A phenylalanine on a helix, close to a cysteine-bearing loop, is the landmark of this site on a transcription elongation factor from Thermoprotei. The binder is a nanobody (VHH), and both chains are numbered sequentially, not by an antibody scheme.

Target sequence: MGRRRKKYKKVIRKVRRIPSVFQCPNCGSRSLTIEFNKGFDEEGRKIAVIRCGTCGLRAEMHVPEIYETVDVYGKFIDRFTEGTIEITFVKKVEEEVPEFTGEI

Starting nanobody: EVQLVESGGGQVETGGSLRLSCQASGSTSSILVMAWFRQRPGKEREFVATILIKSDKRTYGSSVKGRFTISRDNAKSTVYLQMNSLKPEDTAVYYCYAFTRGDVSWGQGTQVTVSS

Every structure and binding change here is a computed prediction, unconfirmed by measurement.

That landmark is the target's Phe80, met by the binder's Val33 in CDR1 and Leu52 in CDR2, while binder Leu32 rests against target Thr81. From CDR3, Tyr97 and Phe99 reach the target loop running from Gln23 to Gly28, and Arg101 pairs with target Asp78. Each variant changes the binder and is compared with the working design, the best so far, which stays in place unless beaten.

Q: What do p.Ser55Thr and p.Val104Gly do?

A: They are predicted to weaken binding greatly, and the complex cannot be placed with confidence. Ser55 in CDR2 only grazes target Thr81, Glu82 and Gly83, while Val104 in CDR3 leans on target Gln23. Glycine removes that side chain and may loosen the loop, though either change could be responsible.

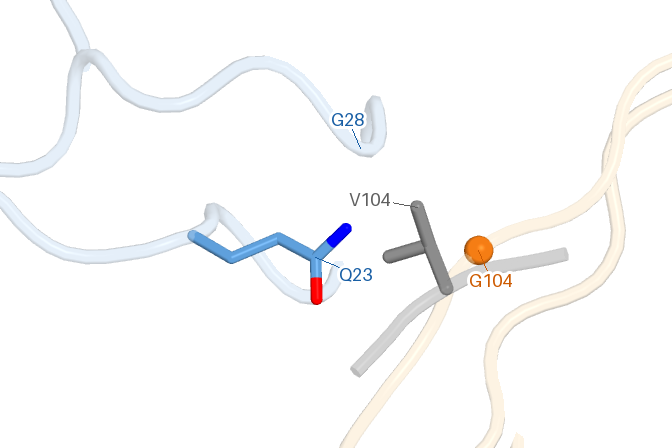
The p.Val104Gly change near target Gln23 and Gly28, with the old side chain gray, the new one orange and target residues blue, as in all close-ups. The close-ups each come from a single predicted structure, whose polar contacts are dashed; the text counts only contacts that most of the models share.

Q: How do p.Ser55Asp, p.Thr59Asn and p.Tyr97Phe fare?

A: This variant is expected to be a much weaker binder, with no reliable pose. Tyr97 hydrogen-bonds to the backbone of target Cys24, Pro25 and Gly28, and phenylalanine lacks its hydroxyl. Asp55 may also repel target Glu82. Thr59, in CDR2, has no steady contact to lose.

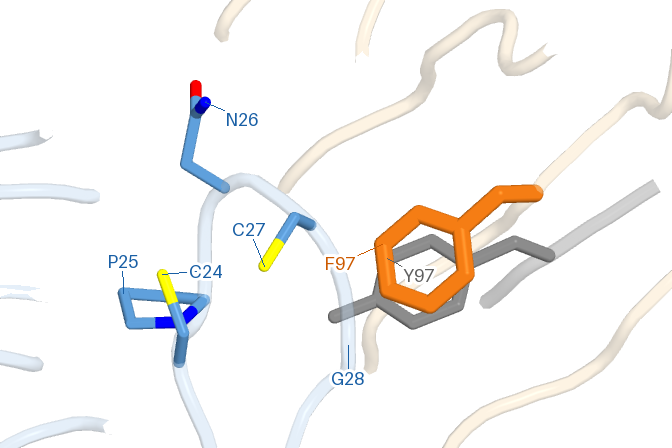
The p.Tyr97Phe change beside target Cys24 through Gly28.

Q: What about p.Lys57Asn, p.Thr59Leu and p.Phe99Glu?

A: The set is predicted to be highly deleterious, leaving the binding mode uncertain. Neither CDR2 residue steadily touches the target, but Phe99 lies against target Pro25 and Ile77. Glutamate would bring a charge to that nonpolar patch, probably at the cost of shedding its water.

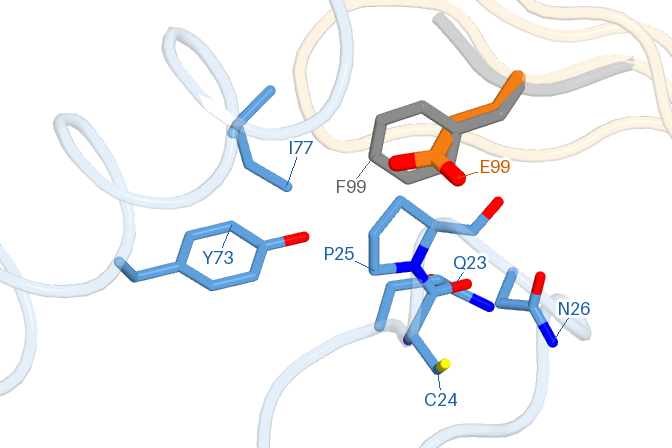
The p.Phe99Glu change, overlaid on the earlier pose, near target Pro25, Tyr73 and Ile77.

Q: What happens with p.Leu32Ile and p.Phe99Asp?

A: The pair is predicted to weaken binding sharply, and no dependable pose emerges. Isoleucine keeps a hydrophobic side chain by target Thr81, though with different branching. Aspartate is the likelier problem, being short and charged where a ring meets target Pro25 and Ile77.

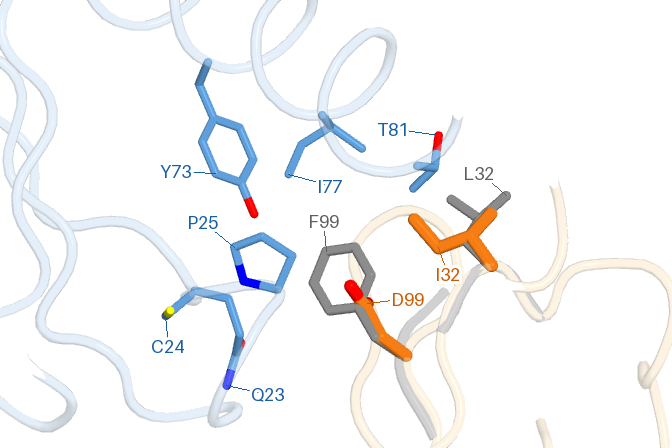
The p.Phe99Asp and p.Leu32Ile changes, overlaid on the earlier pose, near target Pro25, Ile77 and Thr81.

Q: Where do p.Leu32Ser, p.Ser55Asn and p.Arg101Ile lead?

A: They give what is expected to be a far weaker binder, without a settled orientation. Arg101 lies along target Ile77 and forms a salt bridge with Asp78, which isoleucine cannot do. Serine also offers target Thr81 less surface than leucine. The effect of Asn55 cannot be separated out.

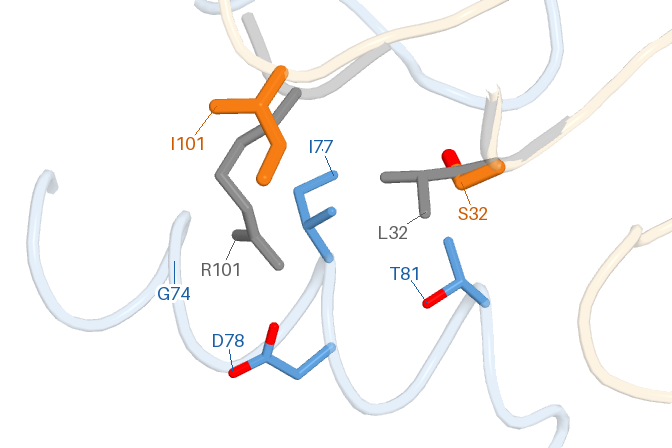
The p.Arg101Ile and p.Leu32Ser changes, overlaid on the earlier pose, near target Ile77, Asp78 and Thr81.

Q: What is the effect of p.Thr59Tyr with p.Phe99Met?

A: It is predicted to be strongly deleterious, and the pose is unresolved. Methionine is hydrophobic but flexible, so it may replace the flat ring poorly against target Pro25 and Ile77. The added bulk at 59 could also matter.

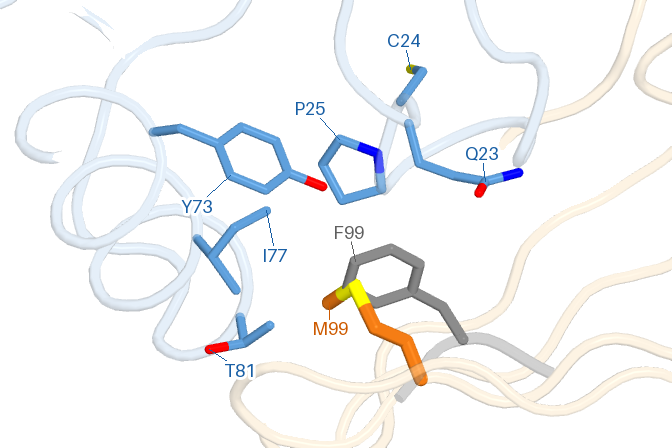
The p.Phe99Met change near target Pro25, Ile77 and Thr81.

Q: How do p.Leu52Ser, p.Arg101Lys and p.Gly102Tyr perform?

A: Together they are predicted to weaken binding substantially, with no trustworthy complex. Serine gives up the leucine's hydrophobic contact with target Phe80. Lysine preserves the charge at 101, while tyrosine may crowd CDR3 where Gly102 just brushes target Gln23.

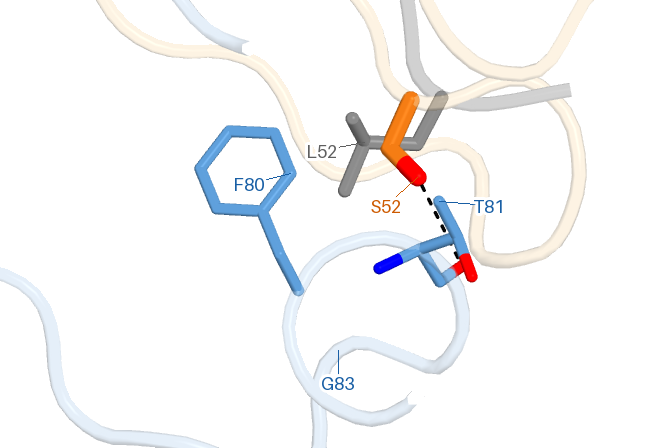
The p.Leu52Ser change near target Phe80, Thr81 and Gly83.

Q: What comes of p.Leu32Asp and p.Phe99Gly?

A: A much weaker binder is expected, and its placement is unclear. Leu32 and Phe99 both supply nonpolar surface, to target Thr81 and to Pro25 and Ile77 respectively. A charge at one position and no side chain at the other plausibly undo that fit.

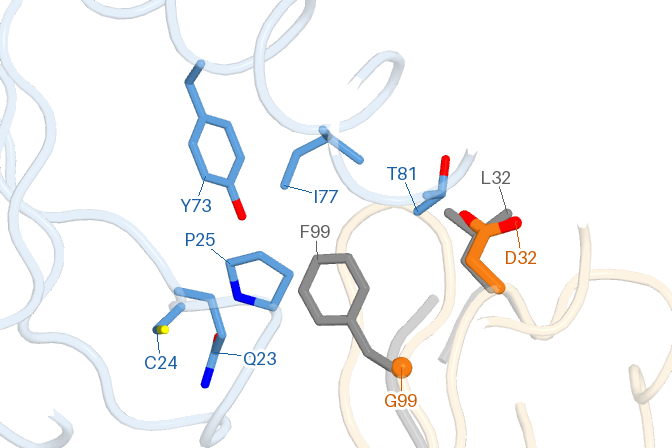
The p.Phe99Gly and p.Leu32Asp changes, overlaid on the earlier pose, near target Pro25, Ile77 and Thr81.

Q: What about p.Leu52Phe with p.Tyr97Ser?

A: This combination is predicted to be very deleterious and yields no convincing pose. Serine has a hydroxyl, but probably cannot reach the target backbone or cover Cys27 and Gly28 as tyrosine does. Phenylalanine at 52 may also be too large beside target Phe80.

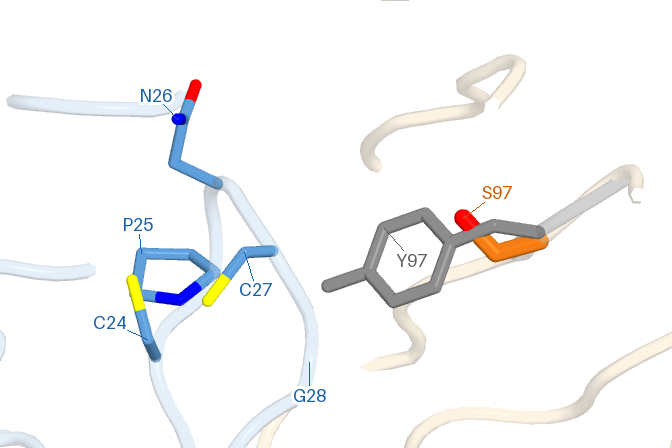
The p.Tyr97Ser change, overlaid on the earlier pose, beside target Cys24 through Gly28.

Q: How do p.Thr59Ile and p.Tyr97Asn fare?

A: They are predicted to weaken binding, though a pose is retained. Asn97 hydrogen-bonds to the backbone of target Asn26 in place of the tyrosine's broader grip on the loop. Ile59 finds target Ile87 and Phe89, framework Phe37 and Phe47 reach target Asn26, and Phe37 also meets Cys55. Meanwhile binder Phe99 loses Ile77 and Val104 loses Gln23. The gains apparently fail to cover the losses.

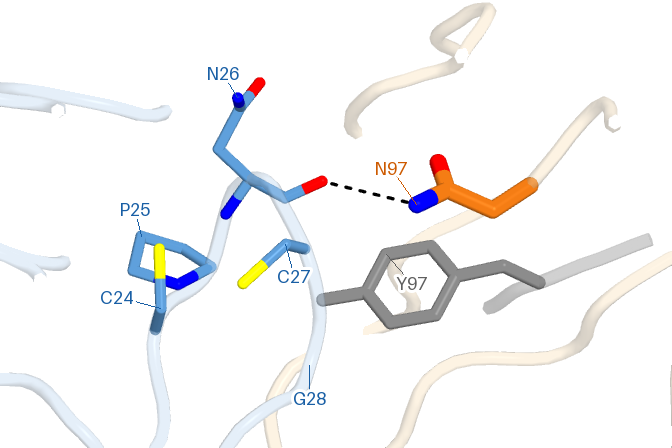
The p.Tyr97Asn change beside target Cys24 through Gly28.

Q: What do p.Val33Ile, p.Arg58Asp and p.Arg101Gly do?

A: The variant is expected to be a far weaker binder, with no well-defined pose. Gly101 can neither pair with target Asp78 nor cover Ile77. Ile33 adds bulk next to target Phe80, and Asp58 reverses a CDR2 charge that has no steady partner.

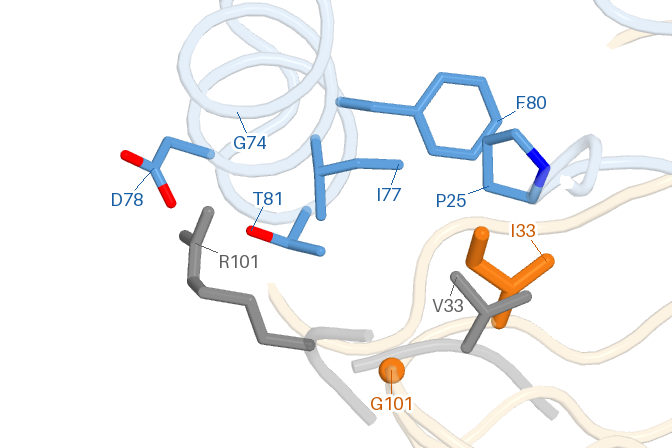
The p.Val33Ile and p.Arg101Gly changes near target Ile77, Asp78 and Phe80.

Q: What happens with p.Thr59Ile, p.Arg101Lys and p.Gly102Leu?

A: They are predicted to strengthen binding greatly, and all three enter the working design. Ile59 now sits against target Phe89, as does framework Phe47, and binder Lys57 touches target Gly83 and hydrogen-bonds to its backbone. Lys101 keeps the arginine's contact with Ile77 and salt bridge with Asp78, while Leu102 makes no steady contact.

The hydrophobic patch at Phe89 is a plausible source of the gain, although no change is tested alone. Ile59 and Lys101 each appeared in a losing variant, which suggests that their companions caused those losses.

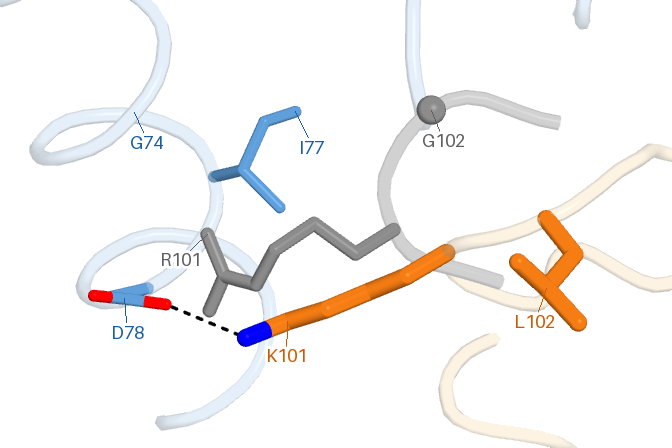
The p.Arg101Lys and p.Gly102Leu changes near target Gly74, Ile77 and Asp78.

Q: What is the effect of p.Ser55Asn with p.Phe99Tyr?

A: The pair is predicted to be beneficial, and both changes are carried forward. Asn55 hydrogen-bonds to the backbone of target Glu82, which serine only skimmed. Tyr99 keeps a ring against Pro25 and trades Ile77 for Thr81. Binder Lys54 gains contact with Glu82, and Lys57 bonds to the backbone of target Ile85. Tyr97 loses its bond to Cys24 and Val104 leaves Gln23, so a better-seated CDR2 may outweigh some loosening in CDR3.

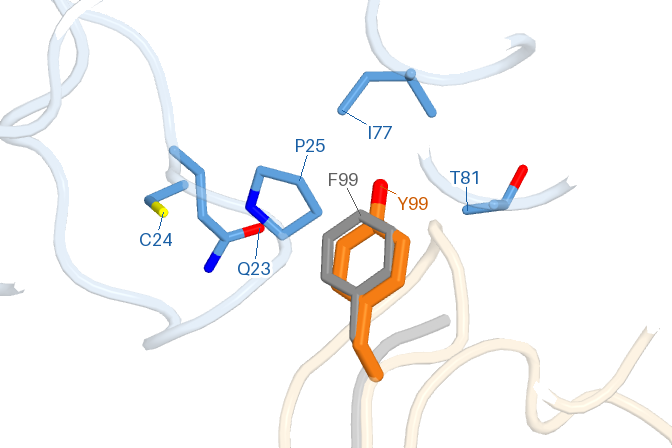
The p.Phe99Tyr change near target Pro25, Ile77 and Thr81.

Q: Where do p.Leu32Ala and p.Tyr97Val lead?

A: They are predicted to weaken binding severely, leaving no credible pose. In the working design, Tyr97 spans target Pro25 through Gly28 and bonds to the backbone at both ends. Valine has neither the reach nor the hydroxyl, and alanine offers less to target Thr81.

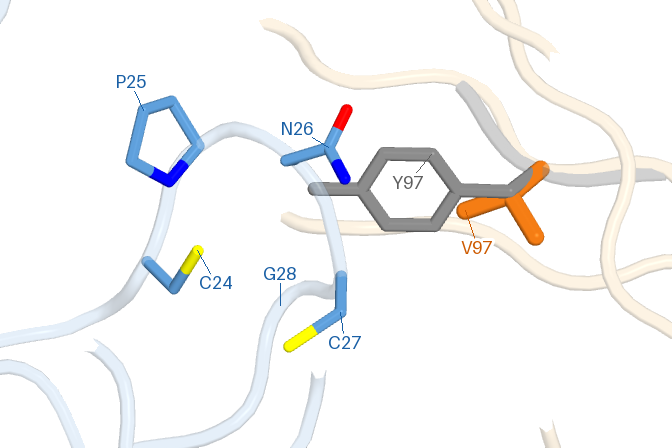
The p.Tyr97Val change, overlaid on the earlier pose, beside target Cys24 through Gly28.

Q: How do p.Arg58Lys and p.Tyr99Gly perform?

A: The result is expected to be a much weaker binder whose position is in doubt. Arg58 has only a glancing contact with target Glu103, and lysine keeps its charge. Removing the ring from target Pro25 and Thr81 seems the more likely cause.

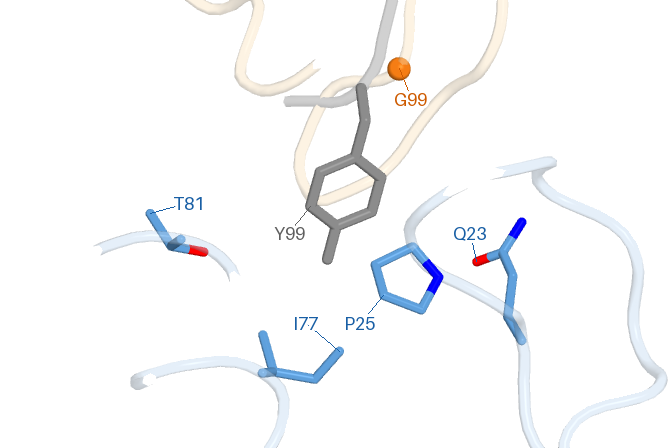
The p.Tyr99Gly change near target Pro25, Ile77 and Thr81.

Q: What comes of p.Asn55Ser, p.Lys57Gly and p.Tyr97Trp?

A: These are predicted to be highly deleterious, with no firm binding mode. The CDR2 changes remove the side chains at target Glu82, Gly83 and Ile85 that accompanied the earlier gains. Tryptophan is aromatic, but its larger ring and differently placed donor may fit the target loop poorly.

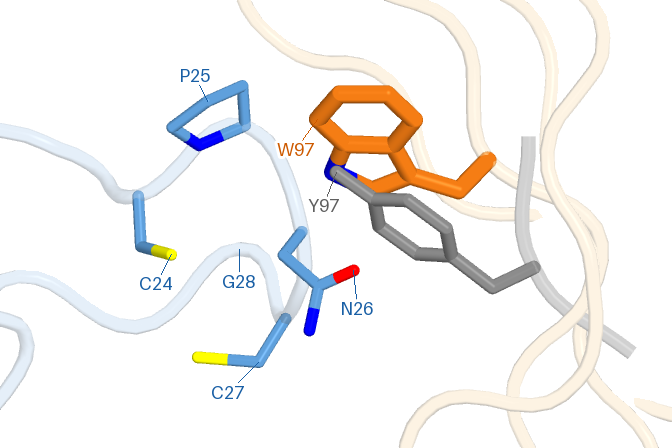
The p.Tyr97Trp change beside target Cys24 through Gly28.

Q: What about p.Val33Tyr with p.Tyr97Ala?

A: Binding is predicted to weaken drastically, and the complex is poorly defined. Tyrosine may overfill the valine's space beside target Phe80, while alanine takes away the ring and hydroxyl that engage Pro25 through Gly28.

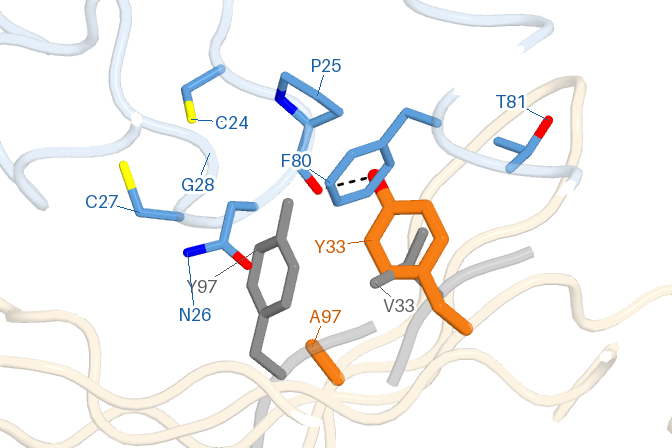
The p.Val33Tyr and p.Tyr97Ala changes near target Cys24 through Gly28, Phe80 and Thr81.

Q: What do p.Leu52His and p.Tyr97His do?

A: They are expected to make a far weaker binder, again without a reliable pose. Histidine is more polar than the leucine facing target Phe80. At 97 it can form hydrogen bonds, but may fall short of the backbone that tyrosine reaches.

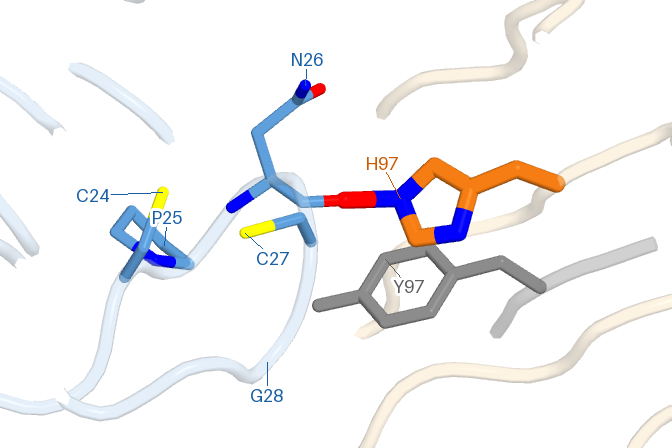
The p.Tyr97His change beside target Cys24 through Gly28.

The best design overall carries p.Ser55Asn, p.Thr59Ile, p.Phe99Tyr, p.Arg101Lys and p.Gly102Leu. It is expected to be a much stronger binder than the start, and its interface is modelled with confidence.

Final nanobody: EVQLVESGGGQVETGGSLRLSCQASGSTSSILVMAWFRQRPGKEREFVATILIKNDKRIYGSSVKGRFTISRDNAKSTVYLQMNSLKPEDTAVYYCYAYTKLDVSWGQGTQVTVSS

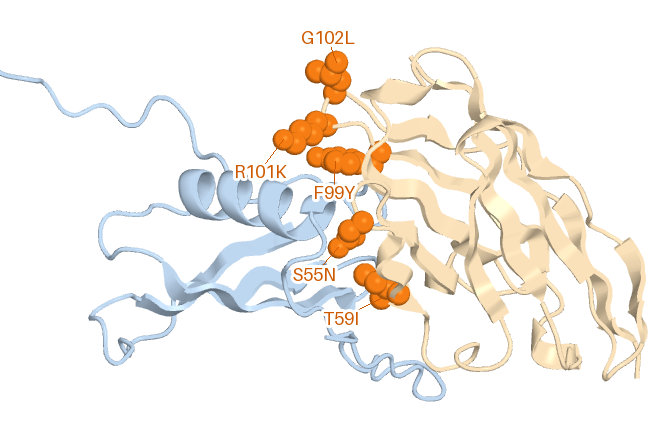
The whole final complex, with the target pale blue, the binder pale orange and side chains that differ from the start as orange spheres.

For the target's cysteine loop, the predictions favor tyrosine at binder position 97, with its ring against the loop and hydrogen bonds to the backbone, and an aromatic ring at 99 against Pro25. Along the helix, they favor the existing aliphatic Leu32, Val33 and Leu52 against target Thr81 and Phe80, and a long, positive side chain at 101 for Ile77 and Asp78.

Further along, the favored design uses Asn55 and Lys57 to bond to the target backbone at Glu82 and Ile85, and hydrophobic Ile59 and Phe47 to meet target Phe89. Binder Thr50 also hydrogen-bonds to target Asn26 and Lys65 pairs with Glu103, while Glu44 sits near the like-charged Glu94, though none of these binder positions was varied.

The predictions argue against replacing Tyr97, putting a nonaromatic residue at 99, removing the charge at 101, or making 32 and 52 small or polar. Because every variant combines changes, these are recurring patterns and remain inferences for any single residue.